The target was the bacterial toxin RelG: MGYKVTWHETAVEDLRRLDEAGAREFVDKVDDHLSEDPLALGKPLKGIFRGLFRYRCGDYRVIYSIDRQEERLVVLTVGHGKEVYRKPG

The starting binder was a nanobody (VHH): QVQLVQSGGGLVQAGGSLRLSCAASVRLSDLLYIGWYRQAPGKQRELVADILSFGLPLYADSGKGRFTISRDNAKNTVYLQMNRLKPEDTAVYYCHAKTRGGGGIEAWGQGTQVTVSS

Computed backbone of the complex, before any changes:
Amino acid sequence: MGYKVTWHETAVEDLRRLDEAGAREFVDKVDDHLSEDPLALGKPLKGIFRGLFRYRCGDYRVIYSIDRQEERLVVLTVGHGKEVYRKPG
Amino acid sequence: QVQLVQSGGGLVQAGGSLRLSCAASVRLSDLLYIGWYRQAPGKQRELVADILSFGLPLYADSGKGRFTISRDNAKNTVYLQMNRLKPEDTAVYYCHAKTRGGGGIEAWGQGTQVTVSS
Repeated sequence: MGYKVTWHETAVEDLRRLDEAGAREFVDKVDDHLSEDPLALGKPLKGIFRGLFRYRCGDYRVIYSIDRQEERLVVLTVGHGKEVYRKPG
Repeated sequence: QVQLVQSGGGLVQAGGSLRLSCAASVRLSDLLYIGWYRQAPGKQRELVADILSFGLPLYADSGKGRFTISRDNAKNTVYLQMNRLKPEDTAVYYCHAKTRGGGGIEAWGQGTQVTVSS
């Protein structure tokens, strides 16, 4: 039993922008794989993002936090590798 | 093991509506997603709609704007409301779910026929 995955509202909004197959594949990967070892599979971020982690799944990346005490993984953002020029605001 | 028991379906005239139900033998919170596929004669099974564990519905283009997926967590049941049905919606509809966690178990319902006459 790995970490329990929780999706912050910002990540849910990011997922709304993916097509159905992409969103489902990504959710599968986070739940099946990342949740089992999020400390080892993710890369810790530095600077003002200290305490957060990044994980890459194909062309997608996710930013998440970990609560070790509660064994929870909170997905904060989901992005596509090429969406820098497509991302609103 | 996850068991999915479907109900609903039947014959309806074009423009009509049907609601499909799928009751799960486990709490819906234990599922990563649950939703509906359909298979018309001579075609491959295709996704119609899913609802993810955190409540986000996903819709395939074929039913977008006409179909609504919803759930009742107290009854461990998911519903597919199909409005403005067309003859091309004629198919066997299958409930499908996957459990949460690595090595998740997939389950399929028994199928229900939806027939839309012109």

The site on RelG was largely helical, comprising Val12, Leu15, Arg16, Ala23, Arg24, Val27, Asp28, Asp31, Asp32 and Ser35, together with Lys4, Val5 and Trp7 in strands and Tyr3 and Asp19 in loops. Residues were numbered sequentially along each chain, without an antibody numbering scheme. All structures were computed, so every effect on binding is a prediction rather than a measurement. Each step was compared with the parent sequence, the best design up to that point.

The first step, Gly102Glu, replaced a CDR3 glycine that only grazed the target's Asp31, Asp32 and Glu36. Predicted affinity fell. The variant could not be placed reliably on RelG, but a carboxylate beside these acidic residues would probably be repelled.

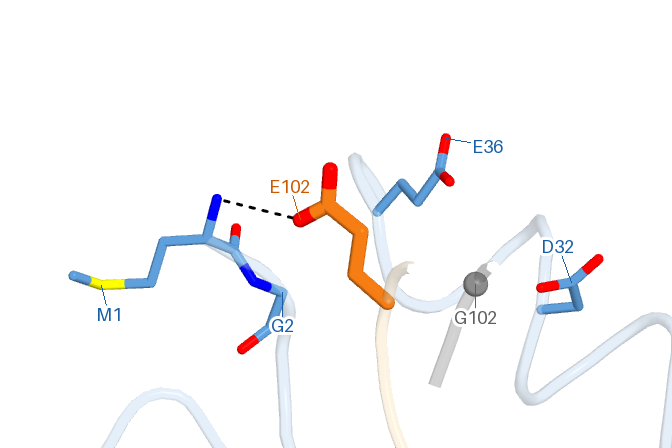
Gly102Glu near the target's Asp32 and Glu36, with the old side chain in gray, the new one in orange and target residues in blue. Only one of the repeated predictions is pictured each time, with dashes for its possible hydrogen bonds; the text goes by what most predictions agree on, which may be fewer bonds.

Lys98Tyr and Arg100Lys were introduced together in CDR3. Lys98 had formed salt bridges with the target's Asp28 and Asp32, and Arg100 a hydrogen bond to its Val5 backbone. The pair was predicted to be deleterious. The binding mode was uncertain and neither substitution was tested alone, though tyrosine lacks the charge those salt bridges require.

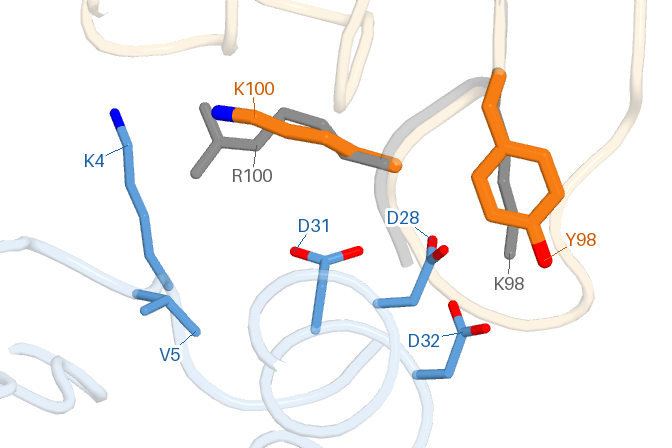
Lys98Tyr and Arg100Lys laid onto the parent's pose, with the target's Val5, Asp28 and Asp32.

Leu32Trp in CDR1 was combined with Leu56Ile in CDR2. Leu32 had rested against RelG's Val27, Asp28 and Asp31, and Leu56 against its Arg16. The variant was a poorer predicted binder, with no dependable model of the complex. Either the bulky indole or the altered branching at position 56 might have disturbed the fit.

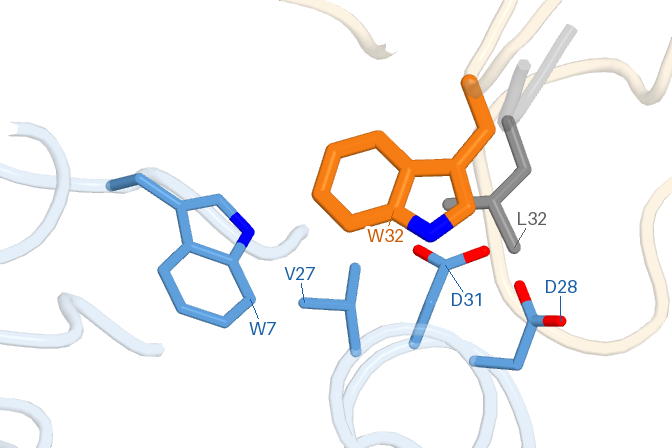
Leu32Trp beside the target's Trp7, Val27, Asp28 and Asp31.

The next step paired Tyr33Trp with Leu56Gln. In CDR1, Tyr33 had both lain against and hydrogen-bonded to the target's Arg24 and Asp28, while Leu56 touched its Arg16. Predicted affinity dropped, and the new contacts could not be established. Loss of the tyrosine hydroxyl was a plausible cause, inseparable here from the more polar residue at position 56.

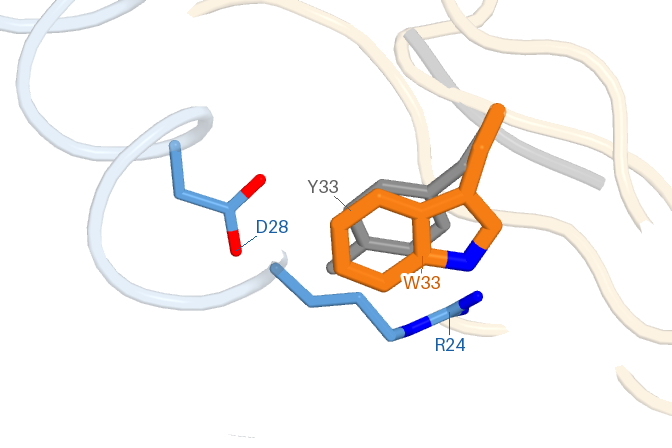
Tyr33Trp with the target's Arg24 and Asp28.

Phe54Trp enlarged a CDR2 ring that sat on a hydrophobic patch formed by RelG's Trp7, Val12, Leu15 and Val27. The substitution was predicted to be deleterious. No trustworthy pose emerged; the fused rings may have been too large for the available space.

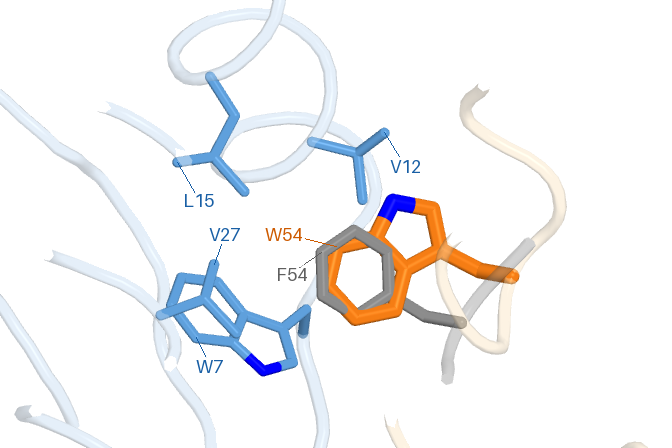
Phe54Trp with the target's Trp7, Val12, Leu15 and Val27.

Leu32Gly removed the side chain that met the target's Val27, Asp28 and Asp31, and was accompanied by Leu56Ile at the contact with its Arg16. This too was a poorer predicted binder, of uncertain orientation. Glycine would give up nonpolar contact, but because both Leu32 variants so far carried Leu56Ile, that substitution could have accounted for both results.

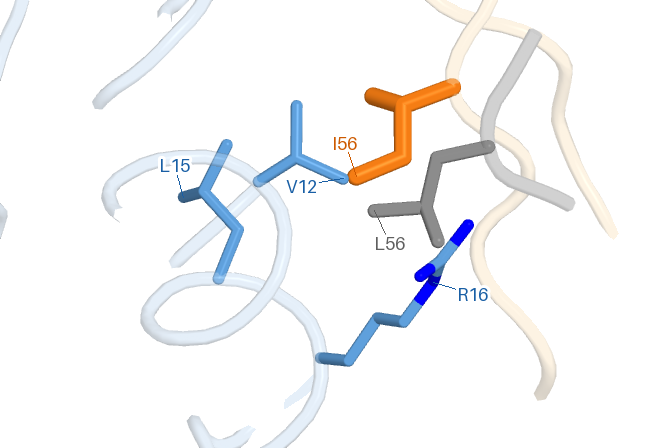
Leu56Ile near the target's Val12, Leu15 and Arg16.

Tyr33Asn, made alone, replaced the ring and hydroxyl that engaged RelG's Arg24 and Asp28. Predicted affinity fell, and the complex was poorly defined. Asparagine is polar but short, whereas the tryptophan tried earlier was aromatic but lacked a hydroxyl, suggesting that the position needed both features.

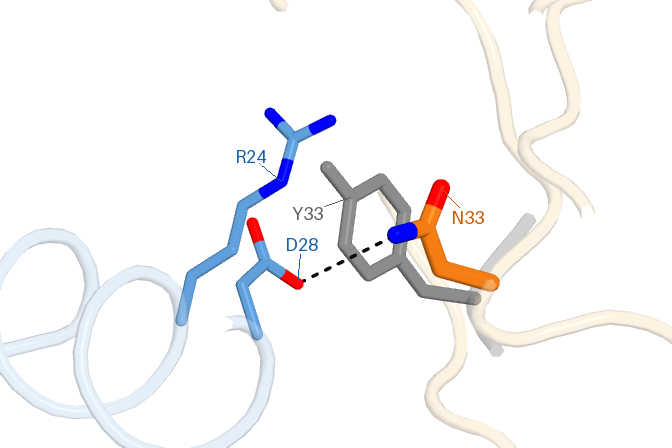
Tyr33Asn with the target's Arg24 and Asp28.

Ser53Phe and Tyr59Val were then made in CDR2, where Ser53 had no stable contact and Tyr59 only brushed the target's Glu20. Predicted affinity rose, and the variant became the parent sequence. The pose shifted, with Phe53 settling on RelG's Trp7, Val12, Leu15 and Val27, while Val59 made no lasting contact. The binder's Phe54 left the target's Trp7 and Val27 and gained a backbone hydrogen bond to Arg16. Nanobody Leu52 now met the target's Ala23 and Arg24, and Leu32 lost touch with the target's Asp28. Fuller coverage of the hydrophobic patch by neighboring rings was the likely benefit, although a contribution from Tyr59Val could not be excluded.

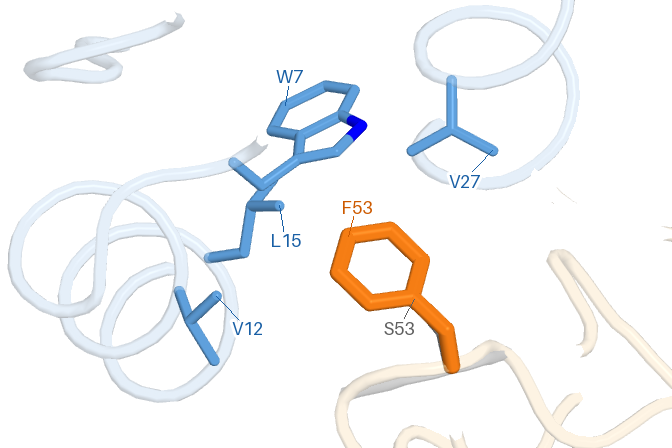
Ser53Phe with the target's Trp7, Val12, Leu15 and Val27, the old binder being laid onto the new pose.

Gly101Trp altered a CDR3 residue whose backbone hydrogen-bonded to the target's Asp31. Predicted affinity fell sharply. The variant had no reliable placement, but the loop probably depended on glycine's small size or conformational freedom to bring its main chain so close to RelG.

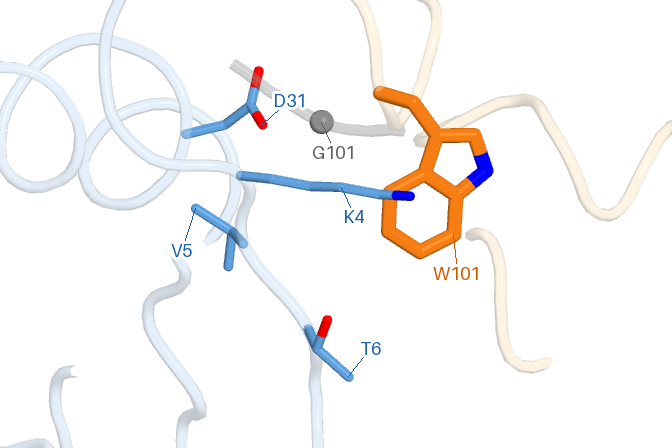
Gly101Trp near the target's Lys4, Val5, Thr6 and Asp31.

In the following step, Leu52Met changed the CDR2 contact with RelG's Ala23 and Arg24, and Gly103Leu changed a CDR3 residue at the fringe of its Asp31. The combination was predicted to be deleterious and gave no clear binding mode. A more flexible side chain at position 52 or crowding at position 103 could have been responsible.

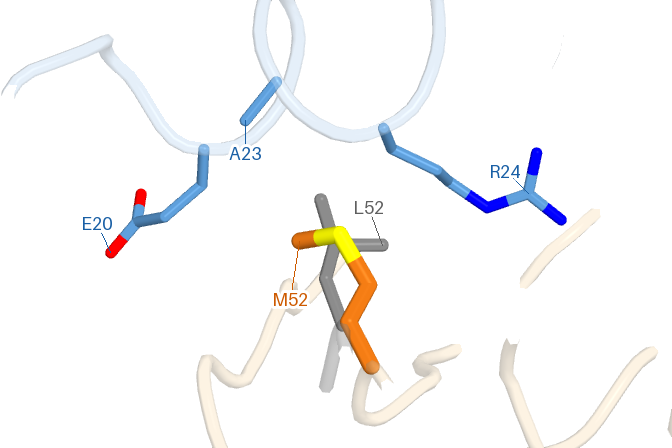
Leu52Met beside the target's Glu20, Ala23 and Arg24.

Leu32Lys placed a positive charge where leucine had lain against the target's Val27 and Asp31. The variant was a poorer predicted binder. Lys32 kept those contacts and formed salt bridges with RelG's Asp28 and Asp32, but the binder's Lys98 lost its own bridge to Asp28. The lysines apparently competed for the same acidic patch, so the new pairing may not have repaid the cost of partly burying another charge.

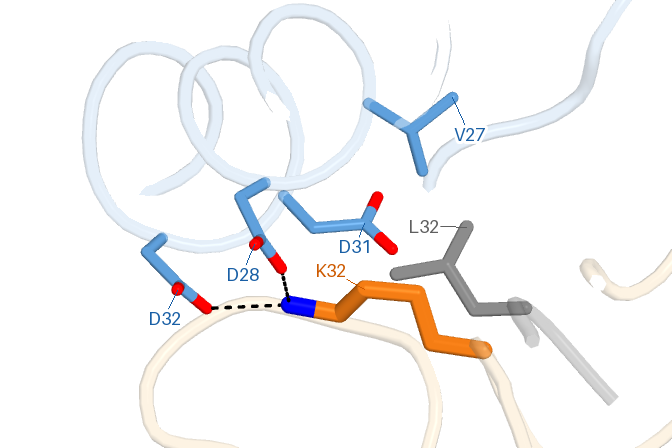
Leu32Lys with the target's Val27, Asp28, Asp31 and Asp32.

Phe54Thr was tested with Gly104Ala. Phe54 now touched the target's Val12, Leu15 and Arg16, with a backbone hydrogen bond to the last, while Gly104 in CDR3 only skimmed its Asp31. Predicted affinity declined, and the interface could not be modeled with confidence. Threonine would cover less surface than the ring, though the added methyl at position 104 may also have mattered.

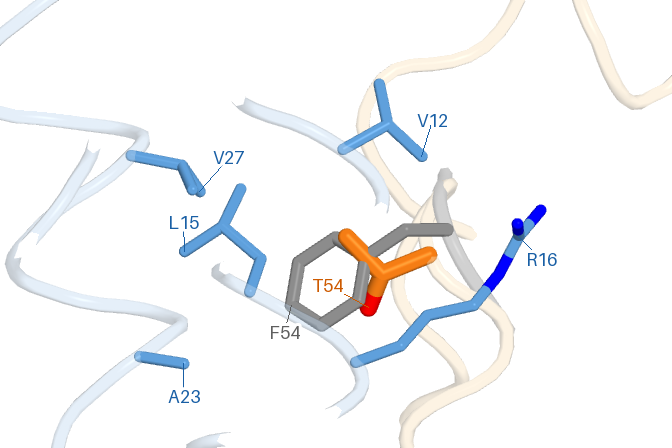
Phe54Thr laid onto the parent's pose, with the target's Val12, Leu15 and Arg16.

Phe54Gln exchanged the same ring, on RelG's Val12, Leu15 and Arg16, for a flexible amide. It was predicted to be strongly deleterious. Although the pose was unresolved, this single substitution supported the inference that a flat, largely nonpolar side chain was needed there.

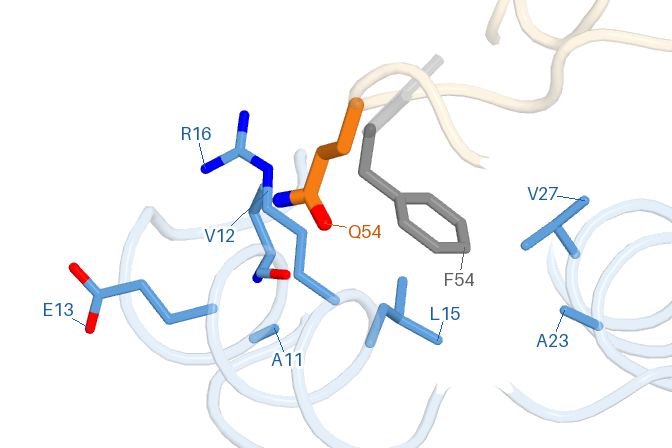
Phe54Gln laid onto the parent's pose, with the target's Val12, Leu15 and Arg16.

Pro57Thr changed a CDR2 residue that had no persistent contact with the target. Predicted affinity rose markedly, and the substitution was carried forward. Thr57 likewise stayed clear of RelG, while Gly101, in CDR3, gained a main-chain hydrogen bond with the target's Val5 backbone. Local contacts did not explain the gain; removing proline's backbone constraint may have let the binder seat itself better.

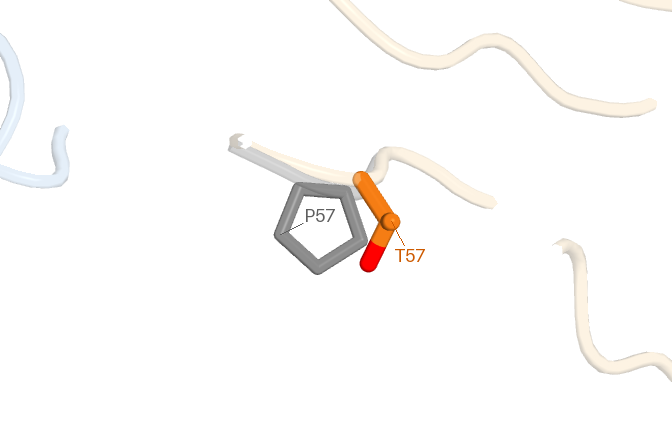
Pro57Thr, with no target residue close enough to be drawn.

Phe54Tyr added a hydroxyl to the ring, which in this parent lay against the target's Leu15 and Arg16 and hydrogen-bonded to Arg16 through its backbone. The variant was a better predicted binder and became the parent sequence. Tyr54 retained the packing, but the hydrogen bond was no longer seen, so the contacts offered no clear reason for the improvement. Unlike tryptophan, threonine and glutamine, tyrosine preserved the single six-membered ring, and its hydroxyl may have suited the patch's polar edge.

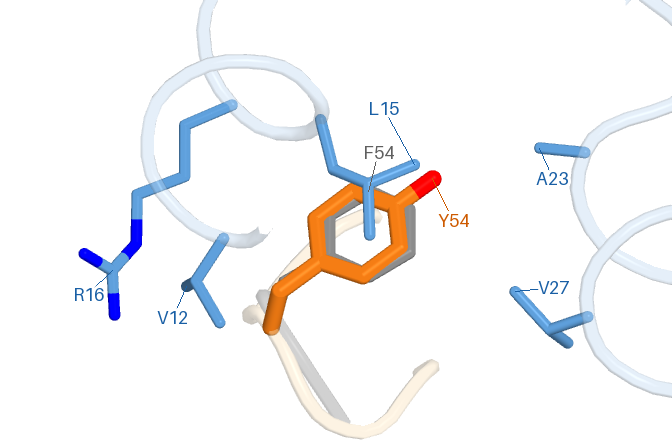
Phe54Tyr with the target's Val12, Leu15 and Arg16.

Asp50Asn neutralized a CDR2 residue that lay against RelG's Arg24 and formed a salt bridge with it. Predicted affinity fell steeply, and no credible pose was obtained. Since asparagine is nearly the same size as aspartate, the missing charge was the most likely cause.

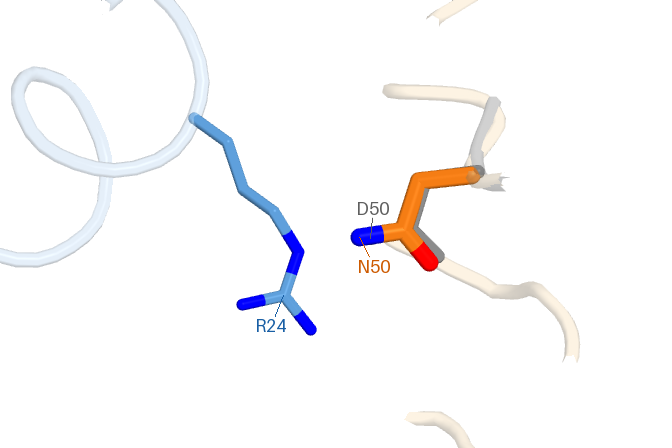
Asp50Asn laid onto the parent's pose, with the target's Arg24.

Tyr33Glu and Leu52Glu introduced carboxylates together. Tyr33 had rested on the target's Arg24 and Asp28, hydrogen-bonding to the latter, and Leu52 on its Ala23 and Arg24. The result was a much poorer predicted binder whose placement was uncertain. The effects could not be separated, but lost packing and repulsion from RelG's Asp28 may have outweighed any attraction to its Arg24.

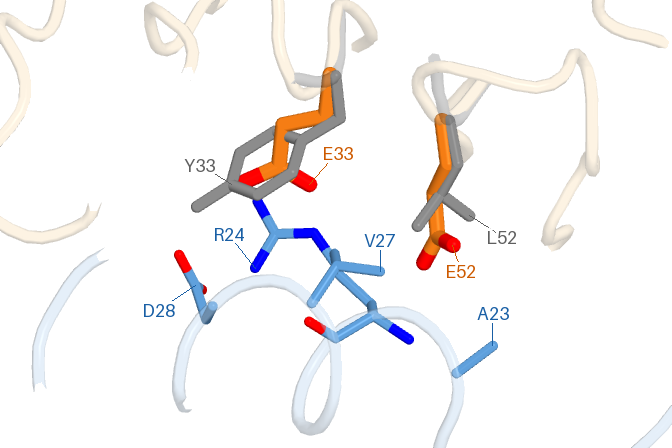
Tyr33Glu and Leu52Glu laid onto the parent's pose, with the target's Ala23, Arg24, Val27 and Asp28.

The best design overall carried Ser53Phe, Phe54Tyr, Pro57Thr and Tyr59Val, all in CDR2. It was a far better predicted binder than the starting nanobody, and its interface was modeled with confidence.

Its sequence was: QVQLVQSGGGLVQAGGSLRLSCAASVRLSDLLYIGWYRQAPGKQRELVADILFYGLTLVADSGKGRFTISRDNAKNTVYLQMNRLKPEDTAVYYCHAKTRGGGGIEAWGQGTQVTVSS

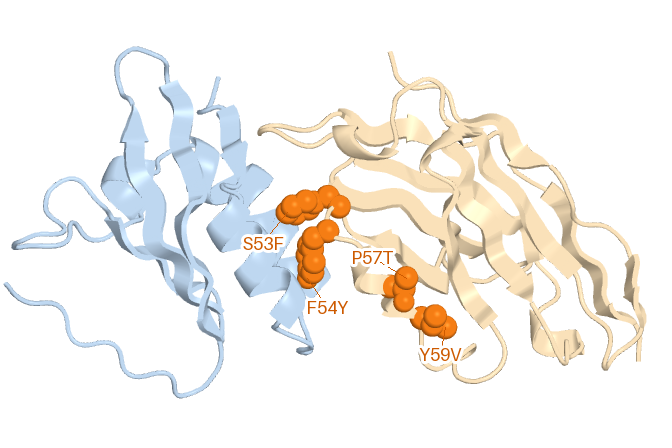
The final complex, with the target in pale blue, the binder in pale orange and the side chains that differ from the start as orange spheres.

Taken together, the predictions favored a binder that met RelG in three regions. The hydrophobic patch was best served by neighboring aromatic rings, with binder Phe53 on the target's Trp7, Leu15 and Val27, and Tyr54 on its Leu15 and Arg16. The target's Arg24 called for a negative charge at binder position 50, surrounded by Tyr33, Leu52 and the framework residues Tyr37 and Leu47. The acidic stretch suited a lysine at position 98, bridging RelG's Asp28 and Asp32, with the binder's Tyr33 hydrogen-bonded to Asp28 and its Leu32 against the target's Val27 and Asp31. Alongside these, binder glycines 101 to 103 offered backbone hydrogen bonds to the target's Asp31, and Gly101 also to its Val5. Away from the contact surface, threonine was strongly preferred to proline at position 57.

The predictions disfavored bulky or acidic side chains in the CDR3 glycine run, a competing lysine at position 32, loss of the charge at position 50 and every tested replacement of Tyr33. At position 54, they argued against both a larger ring and a polar side chain with no ring at all.